# Side-chain requirements for a minibinder against a THUMP domain

The site on the THUMP domain of the probable tRNA sulfurtransferase from Halobacterium salinarum poses a mixed chemical problem. A binder has to satisfy the backbone of an exposed strand while accommodating small aliphatic, aromatic and charged side chains that lie close together.

Target sequence: GRAADAAADTFGVVSASPAVSVAPDLDAISDALAAAARAHYDGGAFAVDARRAGTHDFDSHDVNRVGGDAVWAAVEDDFQPVVDLDDPDITFFVEVRDAEAFVFLTH

Starting minibinder, 74 residues: SLKFSPKGKLIKLKELLEIAKNYPPNTAVLVFDPDYPDPDEYQVVYVSEDPEKGILRVIDEDDEVYEFPASEIQ

All structures and binding effects here are computed estimates, untested by experiment. Each variant is made from and compared with the template, the best design so far. Substitutions always refer to the binder.

1. With Y42H, the binder is predicted to underperform the template by a wide margin. Binder loop residue Y42 lies against target R51, E95, F104 and H107, with a hydrogen bond to H107 and a backbone hydrogen bond to R97. The histidine variant cannot be placed reliably, perhaps because a smaller, more polar ring covers this patch poorly.

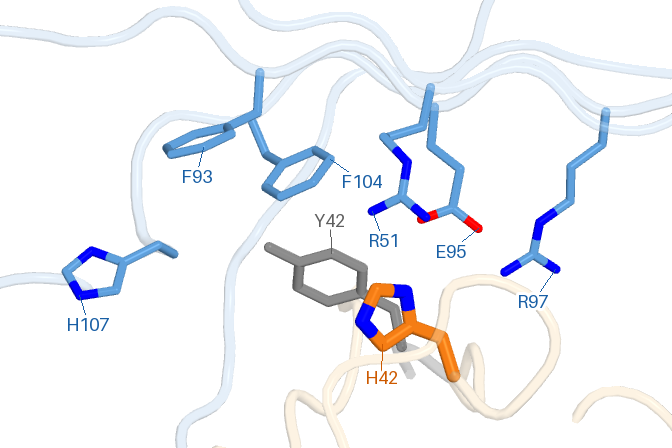
Y42H is shown with the old side chain in gray, the new one in orange, and target residues including R51, E95, F104 and H107 in blue. Here and below, any dashes link polar atoms that lie close in one sampled model; the text follows the consensus of the predictions, so the two can differ.

2. Checked in silico, K12Y/F32V/Y42S/V44I looks like a large downgrade. In the template, binder F32 pairs with the backbone of target S15 and touches H107, binder V44 meets target F102, and binder K12 has no steady partner. No dependable complex emerges for the variant. Losing the Y42 ring is a plausible cause, though it is not isolated.

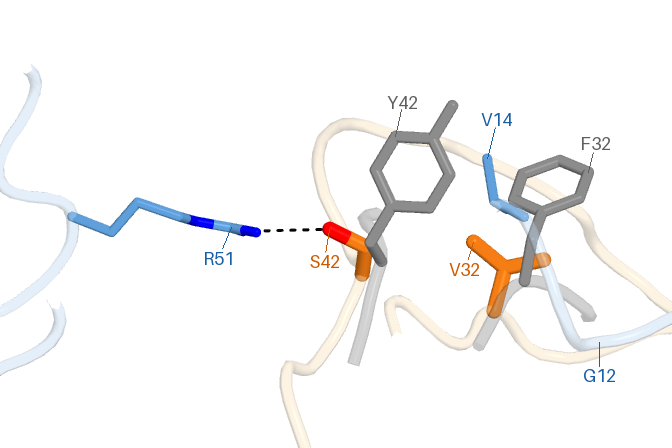
Y42S and F32V near target G12, V14 and R51, with the old binder overlaid on the new pose.

3. L30M slightly tightens the binder's predicted grip. This first-strand position keeps its backbone hydrogen bond with target S17 and its contacts with E95, F102 and F104, and now also reaches target A19. The longer, unbranched methionine probably follows this surface more closely. L30M enters the template.

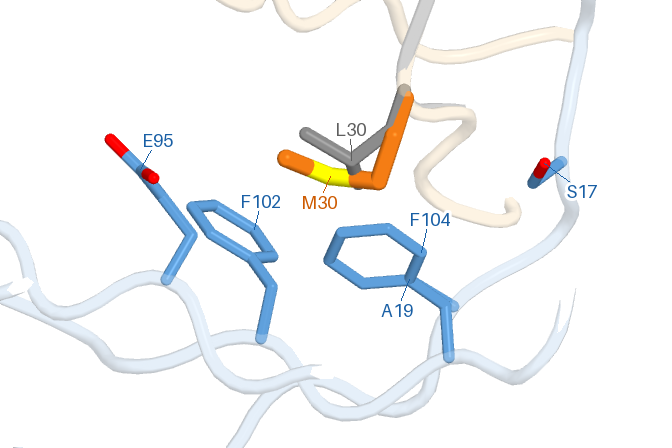
L30M among target S17, A19, E95, F102 and F104.

4. The D40N variant is expected to engage the target about as strongly as the template. The binder loop's backbone hydrogen bond to target R51 fades to a glancing contact, while binder P34 gains target G12 and V14, and binder E41 gains target R52. These changes may offset one another, and D40 stays.

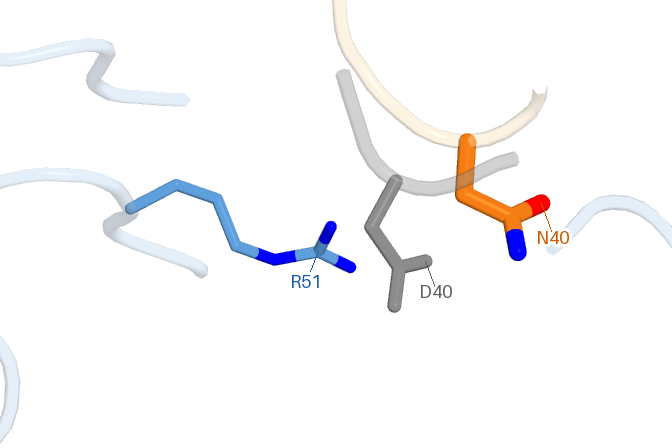
D40N beside target R51.

5. With K7V, the modelled binder performs like the template. Neither side chain at this first-helix position holds a steady target contact, which may explain the tolerance. Elsewhere, binder D35 picks up target G12 and binder I19 loses target A16. The substitution is not kept.

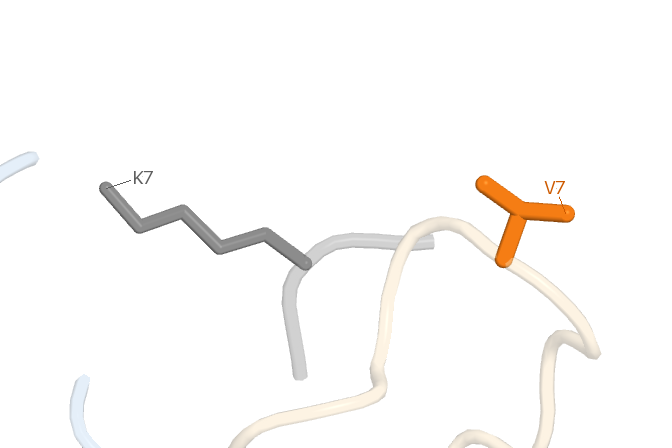
K7V, with the old binder overlaid on the new pose and no target residue near enough to draw.

6. Computationally, M30Y looks like a severe downgrade. Binder M30 fits against target A19, E95, F102 and F104, whereas the tyrosine variant has no trustworthy placement. A rigid ring is probably too bulky to fit there while the backbone pairs with target S17.

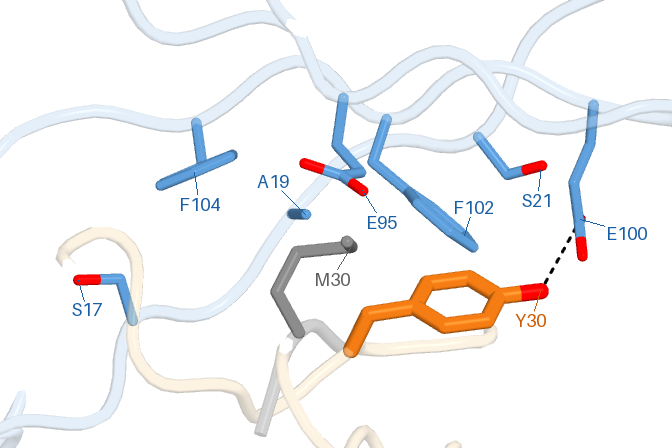
M30Y with target residues including S17, A19, E95, F102 and F104.

7. K7M leaves the predicted grip about as it was. Methionine grazes target A4 where lysine had no steady partner, and binder L10, I11 and K12 gain contacts with target D5, A8 and V14, respectively. These additions bring no evident benefit, so K7 remains.

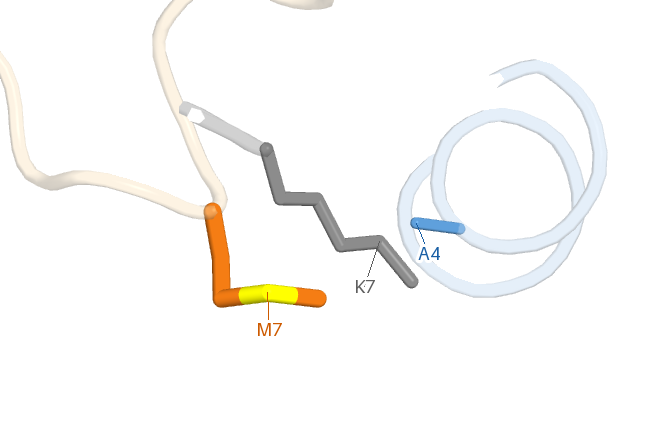
K7M near target A4, with the old binder overlaid on the new pose.

8. The M30I variant is predicted to engage the target less strongly than the template. Isoleucine preserves the backbone bond with target S17 and the contacts with A19, F102 and F104, but loses E95, which both leucine and methionine reach. Branching next to the backbone may suit this spot poorly, and new helix contacts with target A7, V13 and V14 apparently do not compensate.

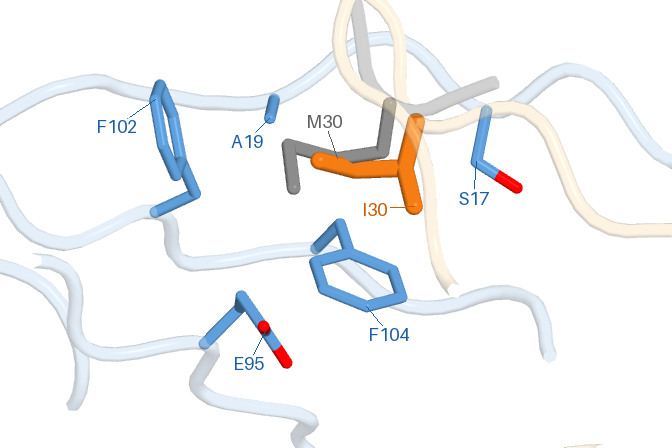
M30I among target S17, A19, E95, F102 and F104.

9. With A28S/V29M/F32S/D40W, the binder is computed to fall far short of the template. Binder A28 and F32 normally pair with the backbone of target A19 and S15, binder V29 rests against target A16 and S17, and binder D40 bonds to target R51. The variant's binding geometry is uncertain. Remodelling so much of the pairing strand may be responsible, but no single substitution can be blamed.

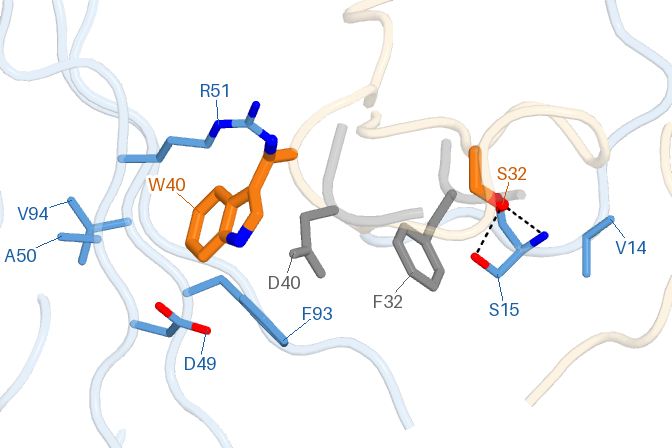
D40W and F32S near target residues including V14, S15, R51 and F93, with the old binder overlaid on the new pose.

10. In silico, I19L/N22D/A28K/V29I looks like a large step down. Binder K28 keeps the alanine's contacts and adds a salt bridge to target E100. Binder L19 still meets target A16 and P18, binder position 22 stays unengaged, and binder I29 loses target S17. The binder shifts, and its Y46 loses a hydrogen bond to target E100, so the new salt bridge may come at the expense of overall fit.

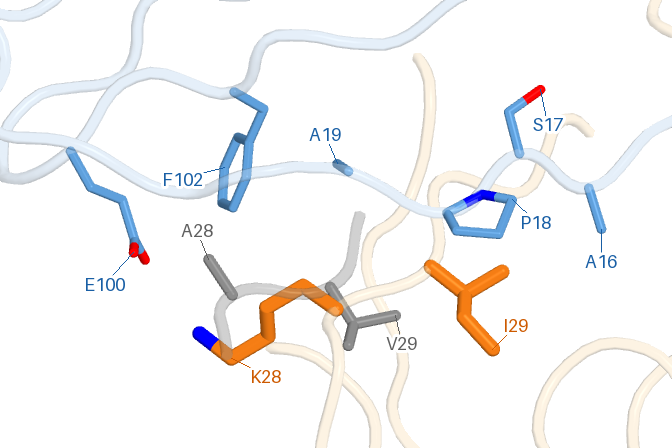
A28K and V29I beside target A16, S17, P18, A19, E100 and F102.

11. V44Y keeps the modelled grip roughly unchanged. Valine on the binder's second strand touches target F102. Tyrosine, in a different binding arrangement, meets target R51 and F104 and makes a backbone hydrogen bond to R97. These are the partners of binder Y42 in the starting design, suggesting that this patch attracts a tyrosine from either position. V44 stays.

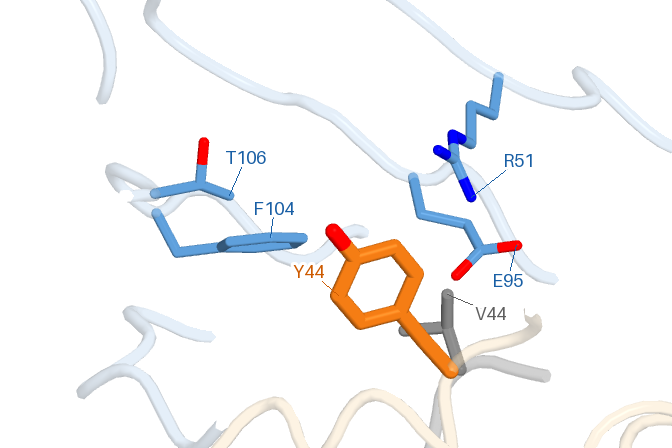
V44Y near target R51, E95, F104 and T106, with the old binder overlaid on the new pose.

12. The A28K/M30L/D35E/V44D variant is expected to engage the target far less strongly than the template. Binder A28, M30 and V44 all contact target F102 in the template, and binder D35 bonds to the backbone of target G12. The variant yields no reliable complex. Placing charges around the target's phenyl ring is a likelier cause than restoring leucine, which alone makes only a slight difference.

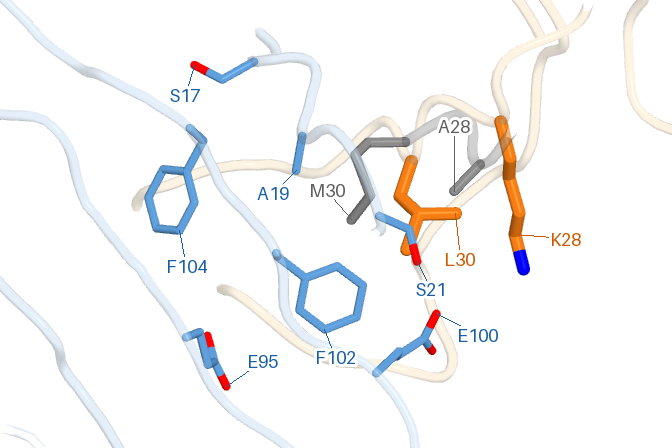
M30L and A28K with target residues including A19, E100, F102 and F104.

13. With Y23L/P34Y/Y42D/Y46K, the binder is predicted to trail the template badly. Binder L23 retains target P18, binder Y34 trades target V13 for S15 and H107, and binder K46 replaces a hydrogen bond to target E100 with a salt bridge. In the shifted complex, binder D42 pairs with target R52 but gives up F104 and H107 and sits near the like-charged E95. Repulsion and lost aromatic packing may both contribute, although neither is tested separately.

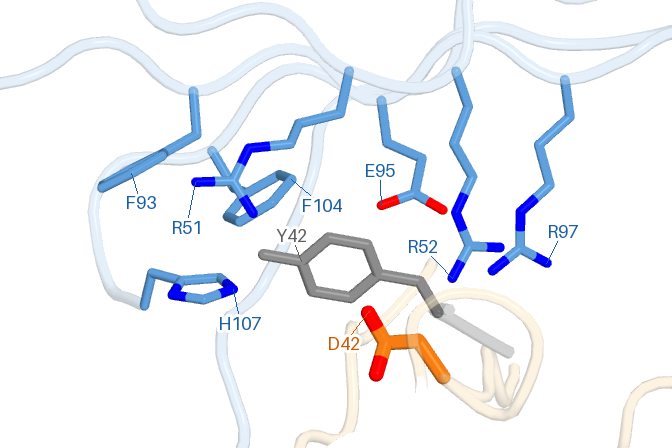
Y42D among target residues including R51, R52, E95, R97 and F104.

14. Checked computationally, G8N looks like an upgrade. Glycine in the binder's first helix has no steady contact, and asparagine only brushes target V14. That hardly explains the gain, though replacing a flexible glycine may steady the helix. G8N joins L30M in the template.

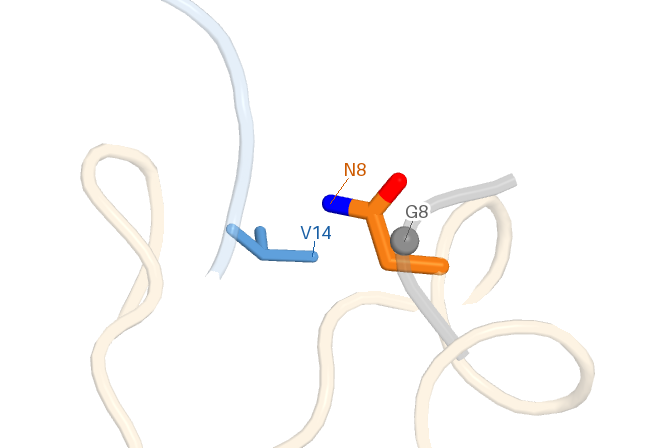
G8N beside target V14.

15. Y46K loosens the predicted grip. This second-strand position exchanges its hydrogen bond to target E100 for a salt bridge, and binder K7 gains target A6 and D9. However, binder D40 and Y42 both lose target R51, and binder V29 loses target S17. Ion pairs compete with water and may not repay those losses.

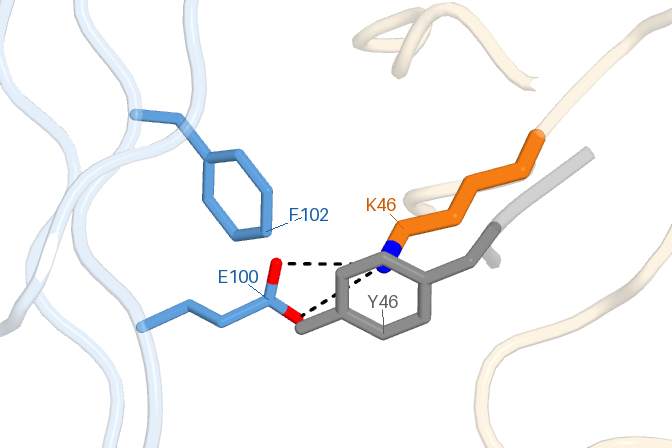
Y46K beside target E100 and F102.

16. The A28P/F32K/Y42S/V58I variant is modelled to engage the target less strongly than the template. Binder P28 and K32 preserve backbone pairing with target A19 and S15, the lysine adds a hydrogen bond to target H107, and binder position 58 remains unengaged. The binder shifts, and its S42 keeps the backbone bond to target R97 but no longer covers R51 and F104. This fits a preference for tyrosine there, without isolating it.

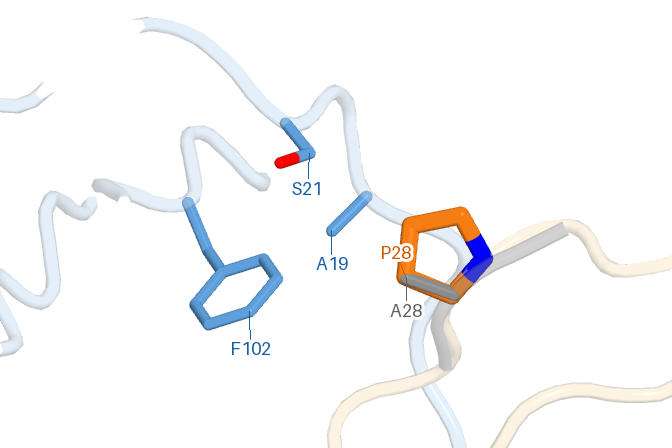
A28P near target A19, S21 and F102, with the old binder overlaid on the new pose.

17. With F32K alone, the binder is predicted to underperform the template. Lysine keeps the backbone pairing with target S15 and extends it to V14. Meanwhile, binder I19 leaves target A16 and P18 for V13, and binder V29 loses target S17. The helix appears to settle into a less favorable position.

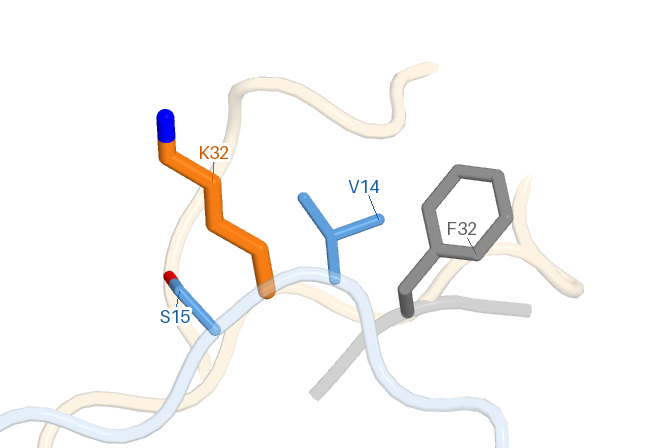
F32K near target V14 and S15, with the old binder overlaid on the new pose.

18. In silico, K12I/E15L/F32K/Y46K looks like an upgrade. In the template's helix, K12 and E15 hydrogen-bond to the backbone of target S15 and A16. Their replacements make nonpolar contacts, I12 with target V14 and L15 with target A16. Binder K32 keeps the pairing with target S15, and binder K46 forms a salt bridge with target E100. Since F32K and Y46K each do worse alone, the more hydrophobic helix face probably outweighs or removes their cost, though K12I and E15L are never tested apart from them. All four are kept.

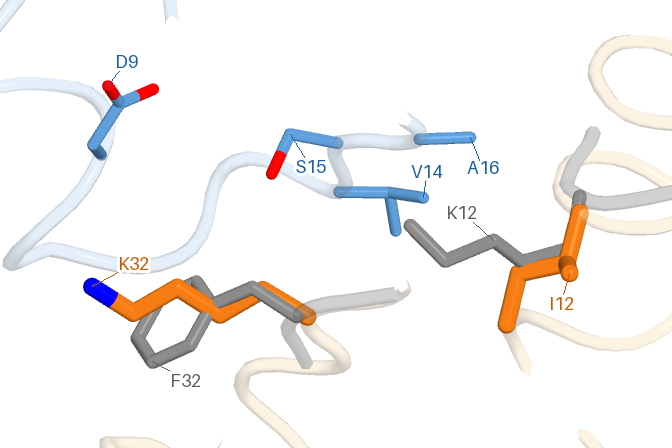
F32K and K12I near target D9, V14, S15 and A16.

The best design is variant 18, which carries G8N/K12I/E15L/L30M/F32K/Y46K. It is predicted to bind far better than the start, with a confidently modelled interface.

Final sequence: SLKFSPKNKLIILKLLLEIAKNYPPNTAVMVKDPDYPDPDEYQVVKVSEDPEKGILRVIDEDDEVYEFPASEIQ

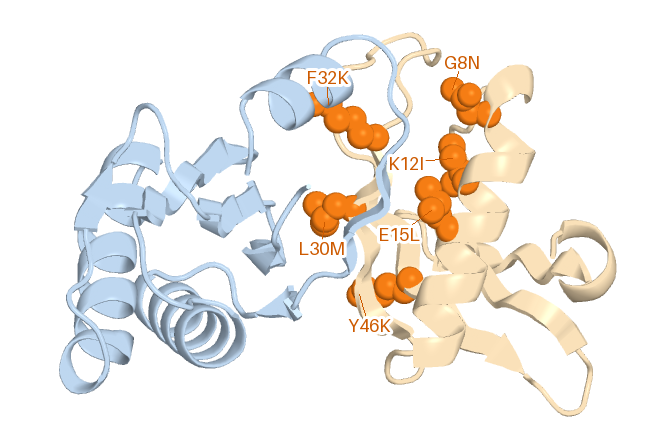
The final complex, with the target in pale blue, the binder in pale orange and side chains that differ from the start as orange spheres.

The predictions favor a binder strand whose positions 28, 30 and 32 pair with the backbone of target A19, S17 and S15. Binder position 30 does best with flexible methionine against target E95, F102 and F104, with leucine close behind. Small nonpolar binder residues A28 and V44 flank target F102, and binder Y42 covers target R51 and F104. On the binder helix, the favored pattern is asparagine over glycine at position 8 and aliphatic side chains at 11, 12, 15 and 19, which join Y23 in covering target V14, A16 and P18.

Binder K46 and E61 pair with target E100 and R97, but an added salt bridge is no assurance of better predicted binding: tyrosine at 46 and phenylalanine at 32 each beat lysine in single comparisons. The predictions argue against a bulky ring or beta branching at binder position 30 and against smaller polar or acidic residues at 42. Less directly, they also disfavor charge at 28 or 44, next to target F102.